# Antibody Side Chains Against the Thioesterase THEM4

The target is acyl-coenzyme A thioesterase THEM4 from Paenibacillaceae, and the binder is an antibody Fv.

Target sequence: MDGLESMLAKGKDTFWGFLGCEFISGDGTEVKIALDAKEHHLNSMGIVHGGVLTSLMDQTMGMVATAAKNIDNVVTTNLNVHFLAPMKEGRLIVTAIVLHEAGRSLTLEARIHDSEGILGCISTGTFRVVSR

Starting antibody, VH and VL: VH: DVQLQESGPSLVKPSQTLSLTCSVTGDFNPNAIYSWIRKFPGNRLEYMGYVLQSGITYYNPSLKSRISITRDTSKNQYYLDLNSVTTEDTATYYCANLELNYWGQGTLVTVSA VL: DIVLTQSPATLSVTPGNSVSLSCRASQSVDNFLHWYQQKSHESPRLLIKFATTLESGIPSRFSGSGSGTDFTLSINSVETEDFGMYFCQQSFRSLYTFGGGTKLEIK

This is the structural model for those sequences.
């Protein structure tokens, strides 16, 4: 948790704060965050930009990876994102879990639901502890 | 219209592997998540796990040493293997997509000598 | 694991009366709490999602309330088709867990 607590303490002035993320819960196995998606998060079609959704899942995976390793020098090495349904302006709930952990590497999953429980995205990713 | 059907043997001997199939028909997203859930005598429900399109799995930690969940995308089928069963594994087994609220009918598997 | 404790285990009611079923979580699950009905020889049927949202097709006599650790399913003017088992389920953690159930039976 020290790594995750450190990350959150710095978060307001980083991409976390720029997106407008809210922390809900987390530990070394699972992290949940929220975003109240607003007009500036939308694409030209008026749905939440795929880049925003991808960024939310990467952020949440990075948080659970940080908590799982209890260290803040983990980086994304791969993301695979599937967009399943359009997501509208409003509250988005993002959950990431650790699926597998081996040495310096983690395999993770993330999902985004809206406030009605509709699954809009699923992703998998790999993260790796790097040298300081 | 999505339908889920569990199939497999209704009786398994202790120490053997319990093997079940979930067949999914109808409109369906290949990235949809189908889970295995079981209901014991006495009405306790236990979430068992799932497999992603990629083949990556999530398992209930209490089952991790004995469980294998796989899929065949071409047949739209999901498979549960539970190794080294005991009488305590007697239950009704369901496949489900909890995100879309789809449940199979359930299949009772009895583990008995 | 998040333990969900349902009470009472059995609830006997005369049709036409109203009832409330309790689900208590061992730690906060925010609003990630769902209610199911299961009748004999049937699959579970989702009634309420996210503590308070009525699922499409479910009669309005069903309602849910609560957040955090304490949740209630209410049935206003119970009908004969409502008898059966009721379960709560949490999705706050990815290891989903279910309550032990409440049996609703005719008095």
């Amino acid at each position: 948790m020290d790594g995750l607590e450190s990350m959150l303490a710095k978060g307001k002035d980083t991409f976390w704060g720029f997106l407008g993320c809210e922390f809900i819960s987390g530990d070394g196995t699972e992290v949940k965050i929220a975003l109240d998606a607003k007009e500036h998060h939308l694409n030209s079609m008026g749905i939440v930009h795929g880049g925003v959704l991808t960024s939310l899942m990467d952020q949440t995976m990075g948080m659970v990876a940080t908590a799982a390793k209890n260290i803040d020098n983990v980086v994304t090495t791969n993301l695979n994102v599937h967009f399943l349904a359009p997501m509208k302006e409003g509250r988005l709930i993002v959950t990431a879990i650790v699926l597998h952990e081996a040495g310096r590497s983690l395999t993770l999953e993330a999902r985004i639901h809206d406030s009605e429980g509709i699954l809009g995205c699923i992703s998998t990713g790999t993260f790796r502890v790097v040298s300081r | 219209d999505v339908q889920l059907q569990e199939s497999g043997p209704s009786l398994v001997k202790p120490s053997q592997t319990l093997s079940l199939t979930c067949s999914v028909t109808g409109d369906f997203n290949p990235n949809a998540i189908y889970s295995w859930i079981r209901k014991f005598p006495g009405n306790r429900l236990e979430y068992m796990g799932y497999v992603l399109q990629s083949g990556i799995t999530y398992y209930n930690p209490s089952l991790k040493s004995r469980i294998s969940i796989t899929r065949d995308t071409s047949k739209n089928q999901y498979y549960l293997d539970l190794n080294s069963v005991t009488t305590e594994d007697t239950a009704t087994y369901y496949c489900a997509n909890l995100e879309l609220n789809y449940w199979g009918q359930g299949t009772l598997v009895t583990v008995s000598a | 694991d998040i333990v969900l404790t349902q009470s009472p285990a059995t609830l006997s009611v005369t049709p036409g009366n109203s009832v409330s079923l309790s689900c208590r979580a061992s730690q906060s699950v925010d609003n990630f709490l769902h209610w199911y009905q299961q009748k004999s020889h049937e699959s579970p049927r989702l009634l309420i999602k996210f503590a308070t949202t009525l699922e499409s097709g479910i009669p309005s006599r069903f309602s849910g309330s609560g957040s955090g650790t304490d949740f209630t399913l209410s049935i206003n003017s119970v009908e004969t088709e409502d008898f059966g088992m009721y379960f709560c389920q949490q999705s706050f953690r990815s290891l989903y867990t279910f309550g032990g159930g409440t049996k609703l039976e005719i008095k």

Nothing here was tested at the bench: the structures and every effect on binding are a model's predictions. Residues are numbered sequentially along each chain.

## CDR-H1 and CDR-L3

The first design paired VH p.Asn31Met with VL p.Phe92Asp. It was computed to be highly unfavorable, so the starting antibody remained the baseline. There, VH Asn31 hydrogen-bonded to target His82 and packed against His82 and Leu84, while VL Phe92 sat against target Ile24, Ser25 and Lys32. The model could not place the variant reliably, so it shows no replacement contacts. An acidic side chain probably suited the greasy Ile24 poorly, but the pair cannot be separated.

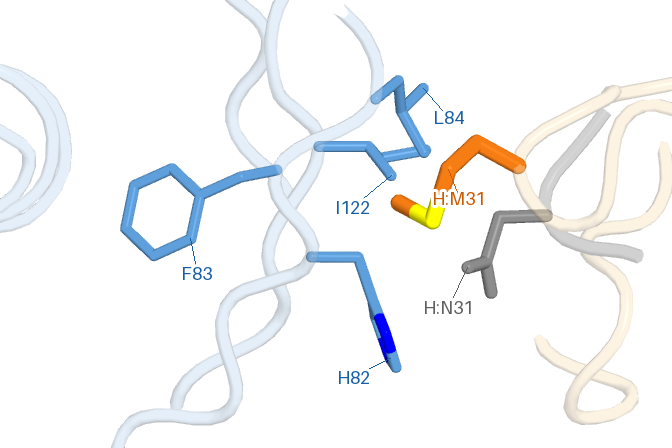
VH p.Asn31Met, laid onto the earlier design's pose, with the old side chain gray, the new one orange and target residues His82, Phe83, Leu84 and Ile122 blue. In every panel, a dashed line is a polar contact in that particular model; the text follows the consensus of the predictions, so the two can differ.

VL p.Phe92Asn was then tried alone. Predicted affinity was far lower, and the baseline stood. Phe92 had also made a hydrogen bond to target Lys32 through its backbone, and no dependable pose remained to show whether this survived. With only one mutation, the loss belongs to this position; the likely reason is that a small polar side chain replaced a large hydrophobic one beside Ile24.

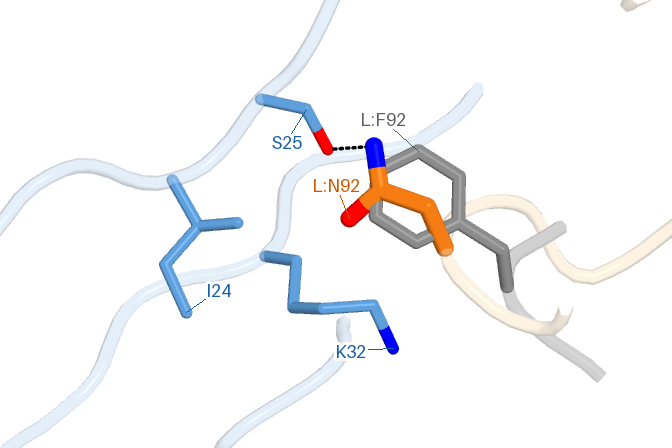
VL p.Phe92Asn near target residues Ile24, Ser25 and Lys32.

VL p.Phe92His/VL p.Ser94Val changed two positions in the same loop. The design greatly underperformed the baseline in silico and was dropped. VL Ser94 had hydrogen-bonded to target Glu30 through both side chain and backbone, and had packed on Ile97. Valine has no hydroxyl to offer Glu30, which may have contributed, though histidine at 92 could equally have been responsible.

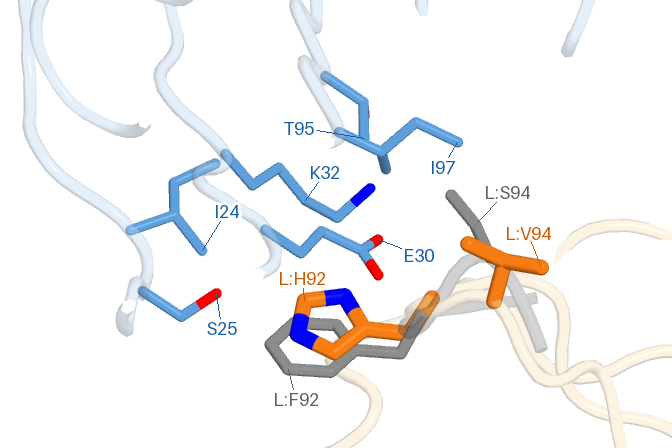
VL p.Phe92His and VL p.Ser94Val, laid onto the earlier design's pose, near target residues Ile24, Ser25, Glu30, Lys32, Thr95 and Ile97.

## CDR-H2, CDR-H1 and CDR-L1

VH p.Ile56Tyr/VL p.Phe32Tyr added a hydroxyl-bearing ring on each chain. The modelled interaction became much weaker, leaving the baseline unchanged. VH Ile56 had packed on target Leu99, and VL Phe32 on target Lys32 and Ile93. Tyrosine is bulkier than isoleucine and more polar than phenylalanine, so either swap might have disturbed these contacts; the uncertain pose does not say which.

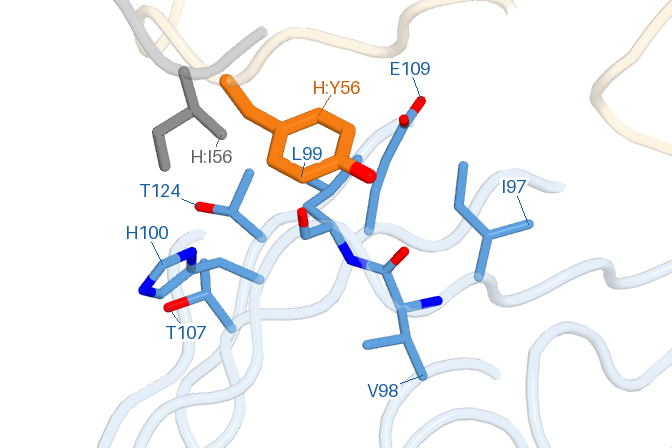
VH p.Ile56Tyr, laid onto the earlier design's pose, near target residues Ile97, Val98, Leu99, His100, Thr107, Glu109 and Thr124.

VH p.Asn31Tyr returned to CDR-H1 as a single mutation. It was computed to be favorable, and Tyr31 was carried into the new baseline. The hydrogen bond from Asn31 to target His82 disappeared, but packing on His82 and Leu84 remained. A larger aromatic surface plausibly made up for the lost polar contact.

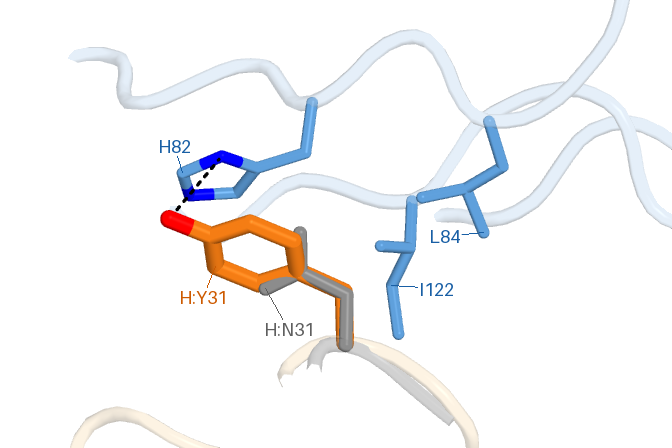
VH p.Asn31Tyr near target residues His82, Leu84 and Ile122.

## CDR-L1 and CDR-L3

VL p.Asp30Ser/VL p.Phe92Trp was predicted to bind far more weakly than the baseline, which was kept. Asp30 had made only slight contact with target Ile24, and Ser30 made none that lasted. Trp92 still packed on Ile24 and Lys32 and kept the backbone hydrogen bond to Lys32, but lost Ser25. Contacts elsewhere vanished too, including VH Glu99 on target His113 and the hydrogen bond from VL Lys49 to the backbone of target Glu116. Tryptophan's extra bulk may have shifted the fit, although the paired mutation leaves that open.

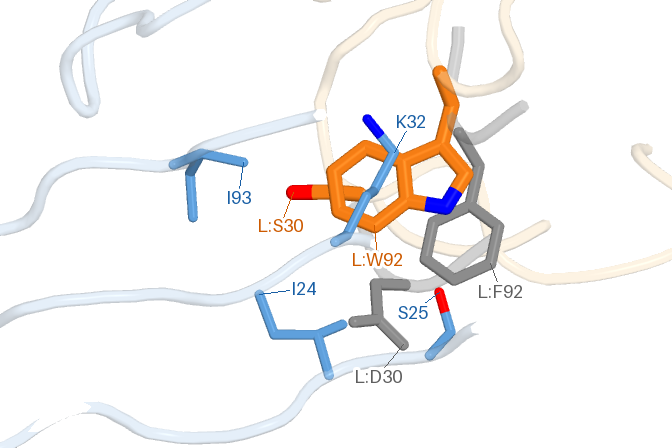
VL p.Phe92Trp and VL p.Asp30Ser near target residues Ile24, Ser25, Lys32 and Ile93.

VL p.Phe32Trp/VL p.Arg93Asn fared no better: the modelled interaction was much weaker, and neither mutation was kept. VL Arg93 had formed salt bridges with target Asp27 and Glu30 and a hydrogen bond to Thr29. Asparagine carries no charge, so it could not have replaced those salt bridges. That is a likely part of the loss, but the larger ring at position 32 was never separated from it.

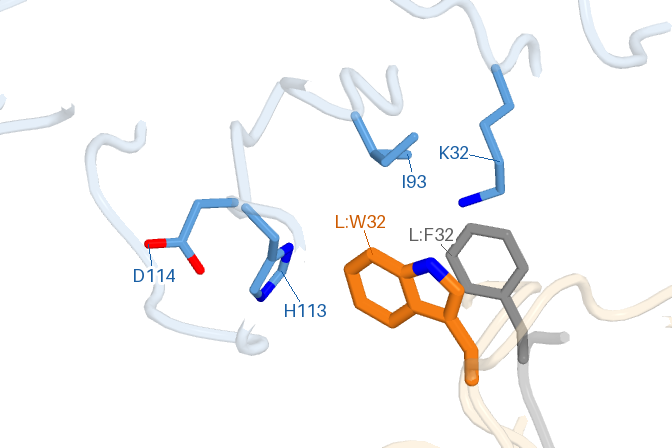
VL p.Phe32Trp near target residues Lys32, Ile93, His113 and Asp114.

## CDR-H1, CDR-H2 and CDR-L1

VH p.Asn29Gly/VH p.Leu52Val trimmed two side chains. The result was computed to be highly unfavorable, and the baseline held. Asn29 had only grazed target Leu84, while Leu52 had packed on target Glu109. Valine is smaller than leucine and may have filled the space less well, but the contacts do not account for so large a drop.

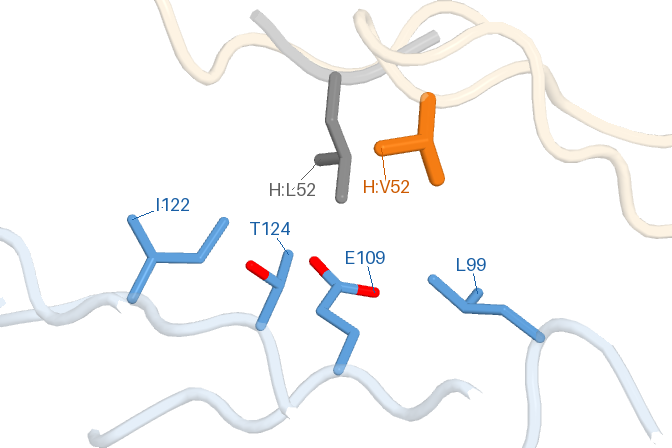
VH p.Leu52Val near target residues Leu99, Glu109, Ile122 and Thr124.

VH p.Tyr58Val/VL p.Phe32Ser removed an aromatic ring from each chain. Predicted affinity fell sharply, and both rings stayed in the baseline. VH Tyr58 had covered target Ile97 and Leu99, and VL Phe32 had covered Lys32 and Ile93. Losing hydrophobic surface at two places is a reasonable explanation, with the shares unknown.

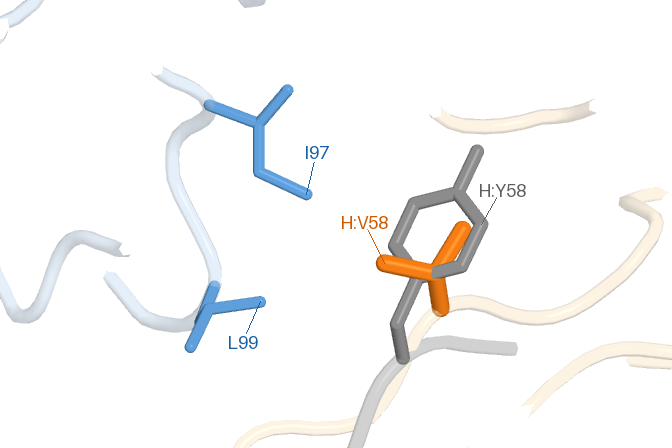
VH p.Tyr58Val, laid onto the earlier design's pose, near target residues Ile97 and Leu99.

## CDR-L2, CDR-L3 and CDR-H3

VL p.Phe50Pro/VL p.Ser94Pro substantially underperformed in silico, so the baseline did not move. Phe50 had packed on target Glu116 and Gly117, and Ser94 had hydrogen-bonded to Glu30. Proline is rigid and lacks serine's hydroxyl, which may have cost the Glu30 contact; the part played by position 50 is unresolved.

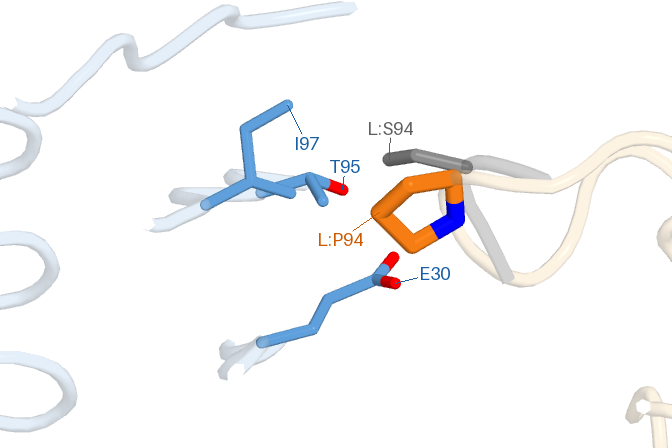
VL p.Ser94Pro, laid onto the earlier design's pose, near target residues Glu30, Thr95 and Ile97.

VH p.Glu99Gln/VL p.Asp30Tyr was predicted to be far worse than the baseline and was set aside. VH Glu99 had formed a salt bridge with target Arg111, along with contacts to His113. Glutamine is nearly the same size but neutral, so losing that charge pairing is a plausible cause, though tyrosine at VL 30 may have contributed.

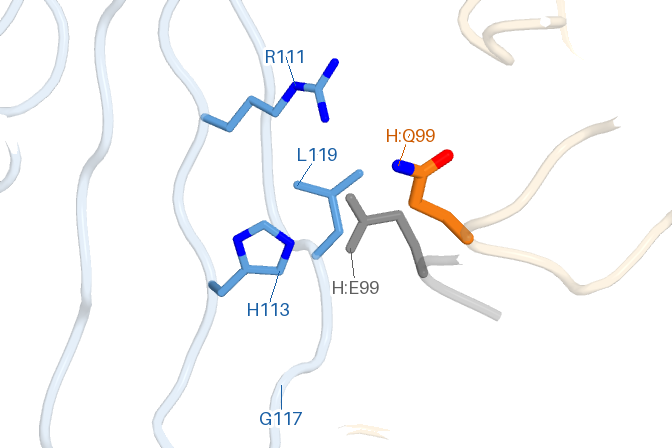
VH p.Glu99Gln near target residues Arg111, His113, Gly117 and Leu119.

## CDR-H2, CDR-L3, CDR-H1 and CDR-H3

VH p.Leu52Gln/VL p.Phe92Ile strongly outperformed the baseline in silico, and both mutations were carried forward. Where Leu52 had merely packed on target Glu109, Gln52 hydrogen-bonded to Glu109 and Arg111. Ile92 kept its packing on Ile24 and Ser25 but gave up Lys32. A polar side chain beside charged residues and a compact hydrophobic one beside Ile24 both make sense, but the gain cannot be divided between them.

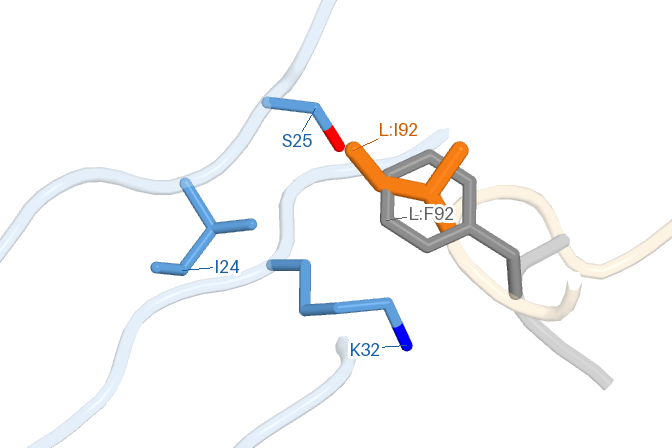
VL p.Phe92Ile near target residues Ile24, Ser25 and Lys32.

VH p.Tyr31Gln left predicted affinity essentially unchanged, so Tyr31 was retained. In this baseline, Tyr31 packed on target Leu84 and Ile122 and hydrogen-bonded to Arg111 through its backbone; Gln31 kept only Leu84. The contacts do not explain why so little changed.

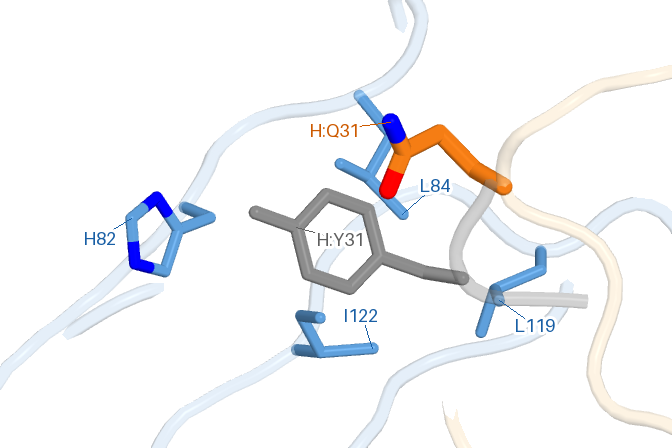
VH p.Tyr31Gln near target residues His82, Leu84, Leu119 and Ile122.

VH p.Tyr31Trp/VL p.Ser94Thr was computed to be favorable, and both mutations entered the baseline. Trp31 packed on target His82, Leu84 and Ile122. Thr94 preserved both the side-chain and backbone hydrogen bonds to Glu30. Tryptophan's broader surface may have helped, but the two changes were not tested apart.

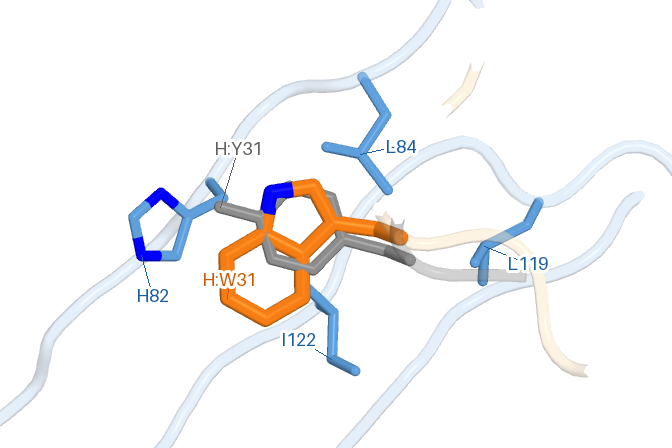
VH p.Tyr31Trp near target residues His82, Leu84, Leu119 and Ile122.

VH p.Glu99Asn was modelled as binding much more weakly, and Glu99 stayed. By this stage Glu99 was packing on target His113 and Gly117, with no salt bridge to Arg111 listed. Asparagine is shorter and uncharged, so it probably could not fill the same role.

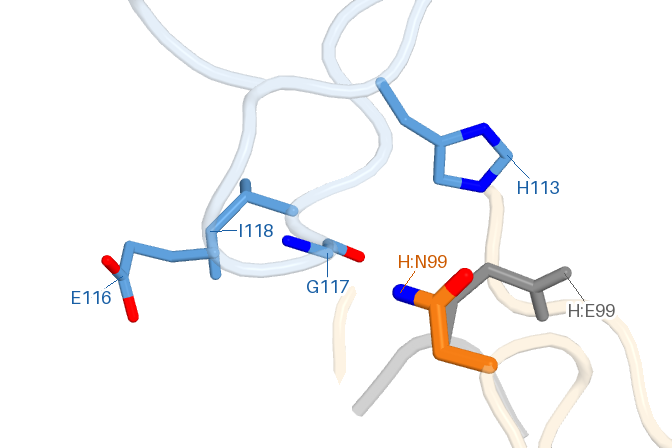
VH p.Glu99Asn, laid onto the earlier design's pose, near target residues His113, Glu116, Gly117 and Ile118.

The best design overall was therefore the one carrying VH p.Asn31Trp/VH p.Leu52Gln/VL p.Phe92Ile/VL p.Ser94Thr, predicted to bind far better than the starting antibody.

Final antibody, VH and VL: VH: DVQLQESGPSLVKPSQTLSLTCSVTGDFNPWAIYSWIRKFPGNRLEYMGYVQQSGITYYNPSLKSRISITRDTSKNQYYLDLNSVTTEDTATYYCANLELNYWGQGTLVTVSA VL: DIVLTQSPATLSVTPGNSVSLSCRASQSVDNFLHWYQQKSHESPRLLIKFATTLESGIPSRFSGSGSGTDFTLSINSVETEDFGMYFCQQSIRTLYTFGGGTKLEIK

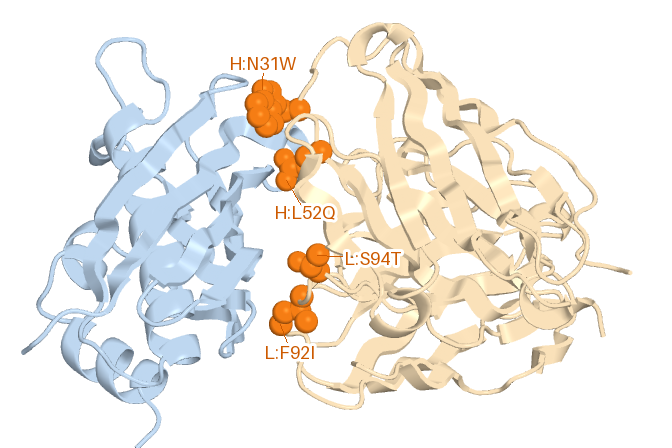
The final complex, with the target pale blue, the binder pale orange and the side chains that differ from the start shown as orange spheres.

## What this target wants from a binder

The predictions favor a broad aromatic side chain at VH 31, against target His82, Leu84 and Ile122. Tyrosine helped on its own, and tryptophan did so alongside another change, yet glutamine matched tyrosine, so an aromatic ring is not strictly required.

At VL 92, beside target Ile24, they favor a compact hydrophobic residue such as isoleucine. Asparagine clearly failed alone; aspartate, histidine and tryptophan failed in pairs.

Near target Glu109 and Arg111, glutamine at VH 52 looks promising, though its gain came with Ile92. Glutamate at VH 99 is worth keeping: asparagine failed alone and glutamine failed in a pair.

Around target Asp27 and Glu30, the model favors positively charged arginine at VL 93 and a small hydroxyl residue, serine or threonine, at VL 94. Valine and proline at 94 are best avoided, though both were tested only in pairs. With the same caution, keep VL Phe32 and Phe50 and VH Ile56 and Tyr58 as hydrophobic contacts. VL Asp30 lies near the like-charged target Glu22, but neither replacement tried there was tested alone, so its value remains open.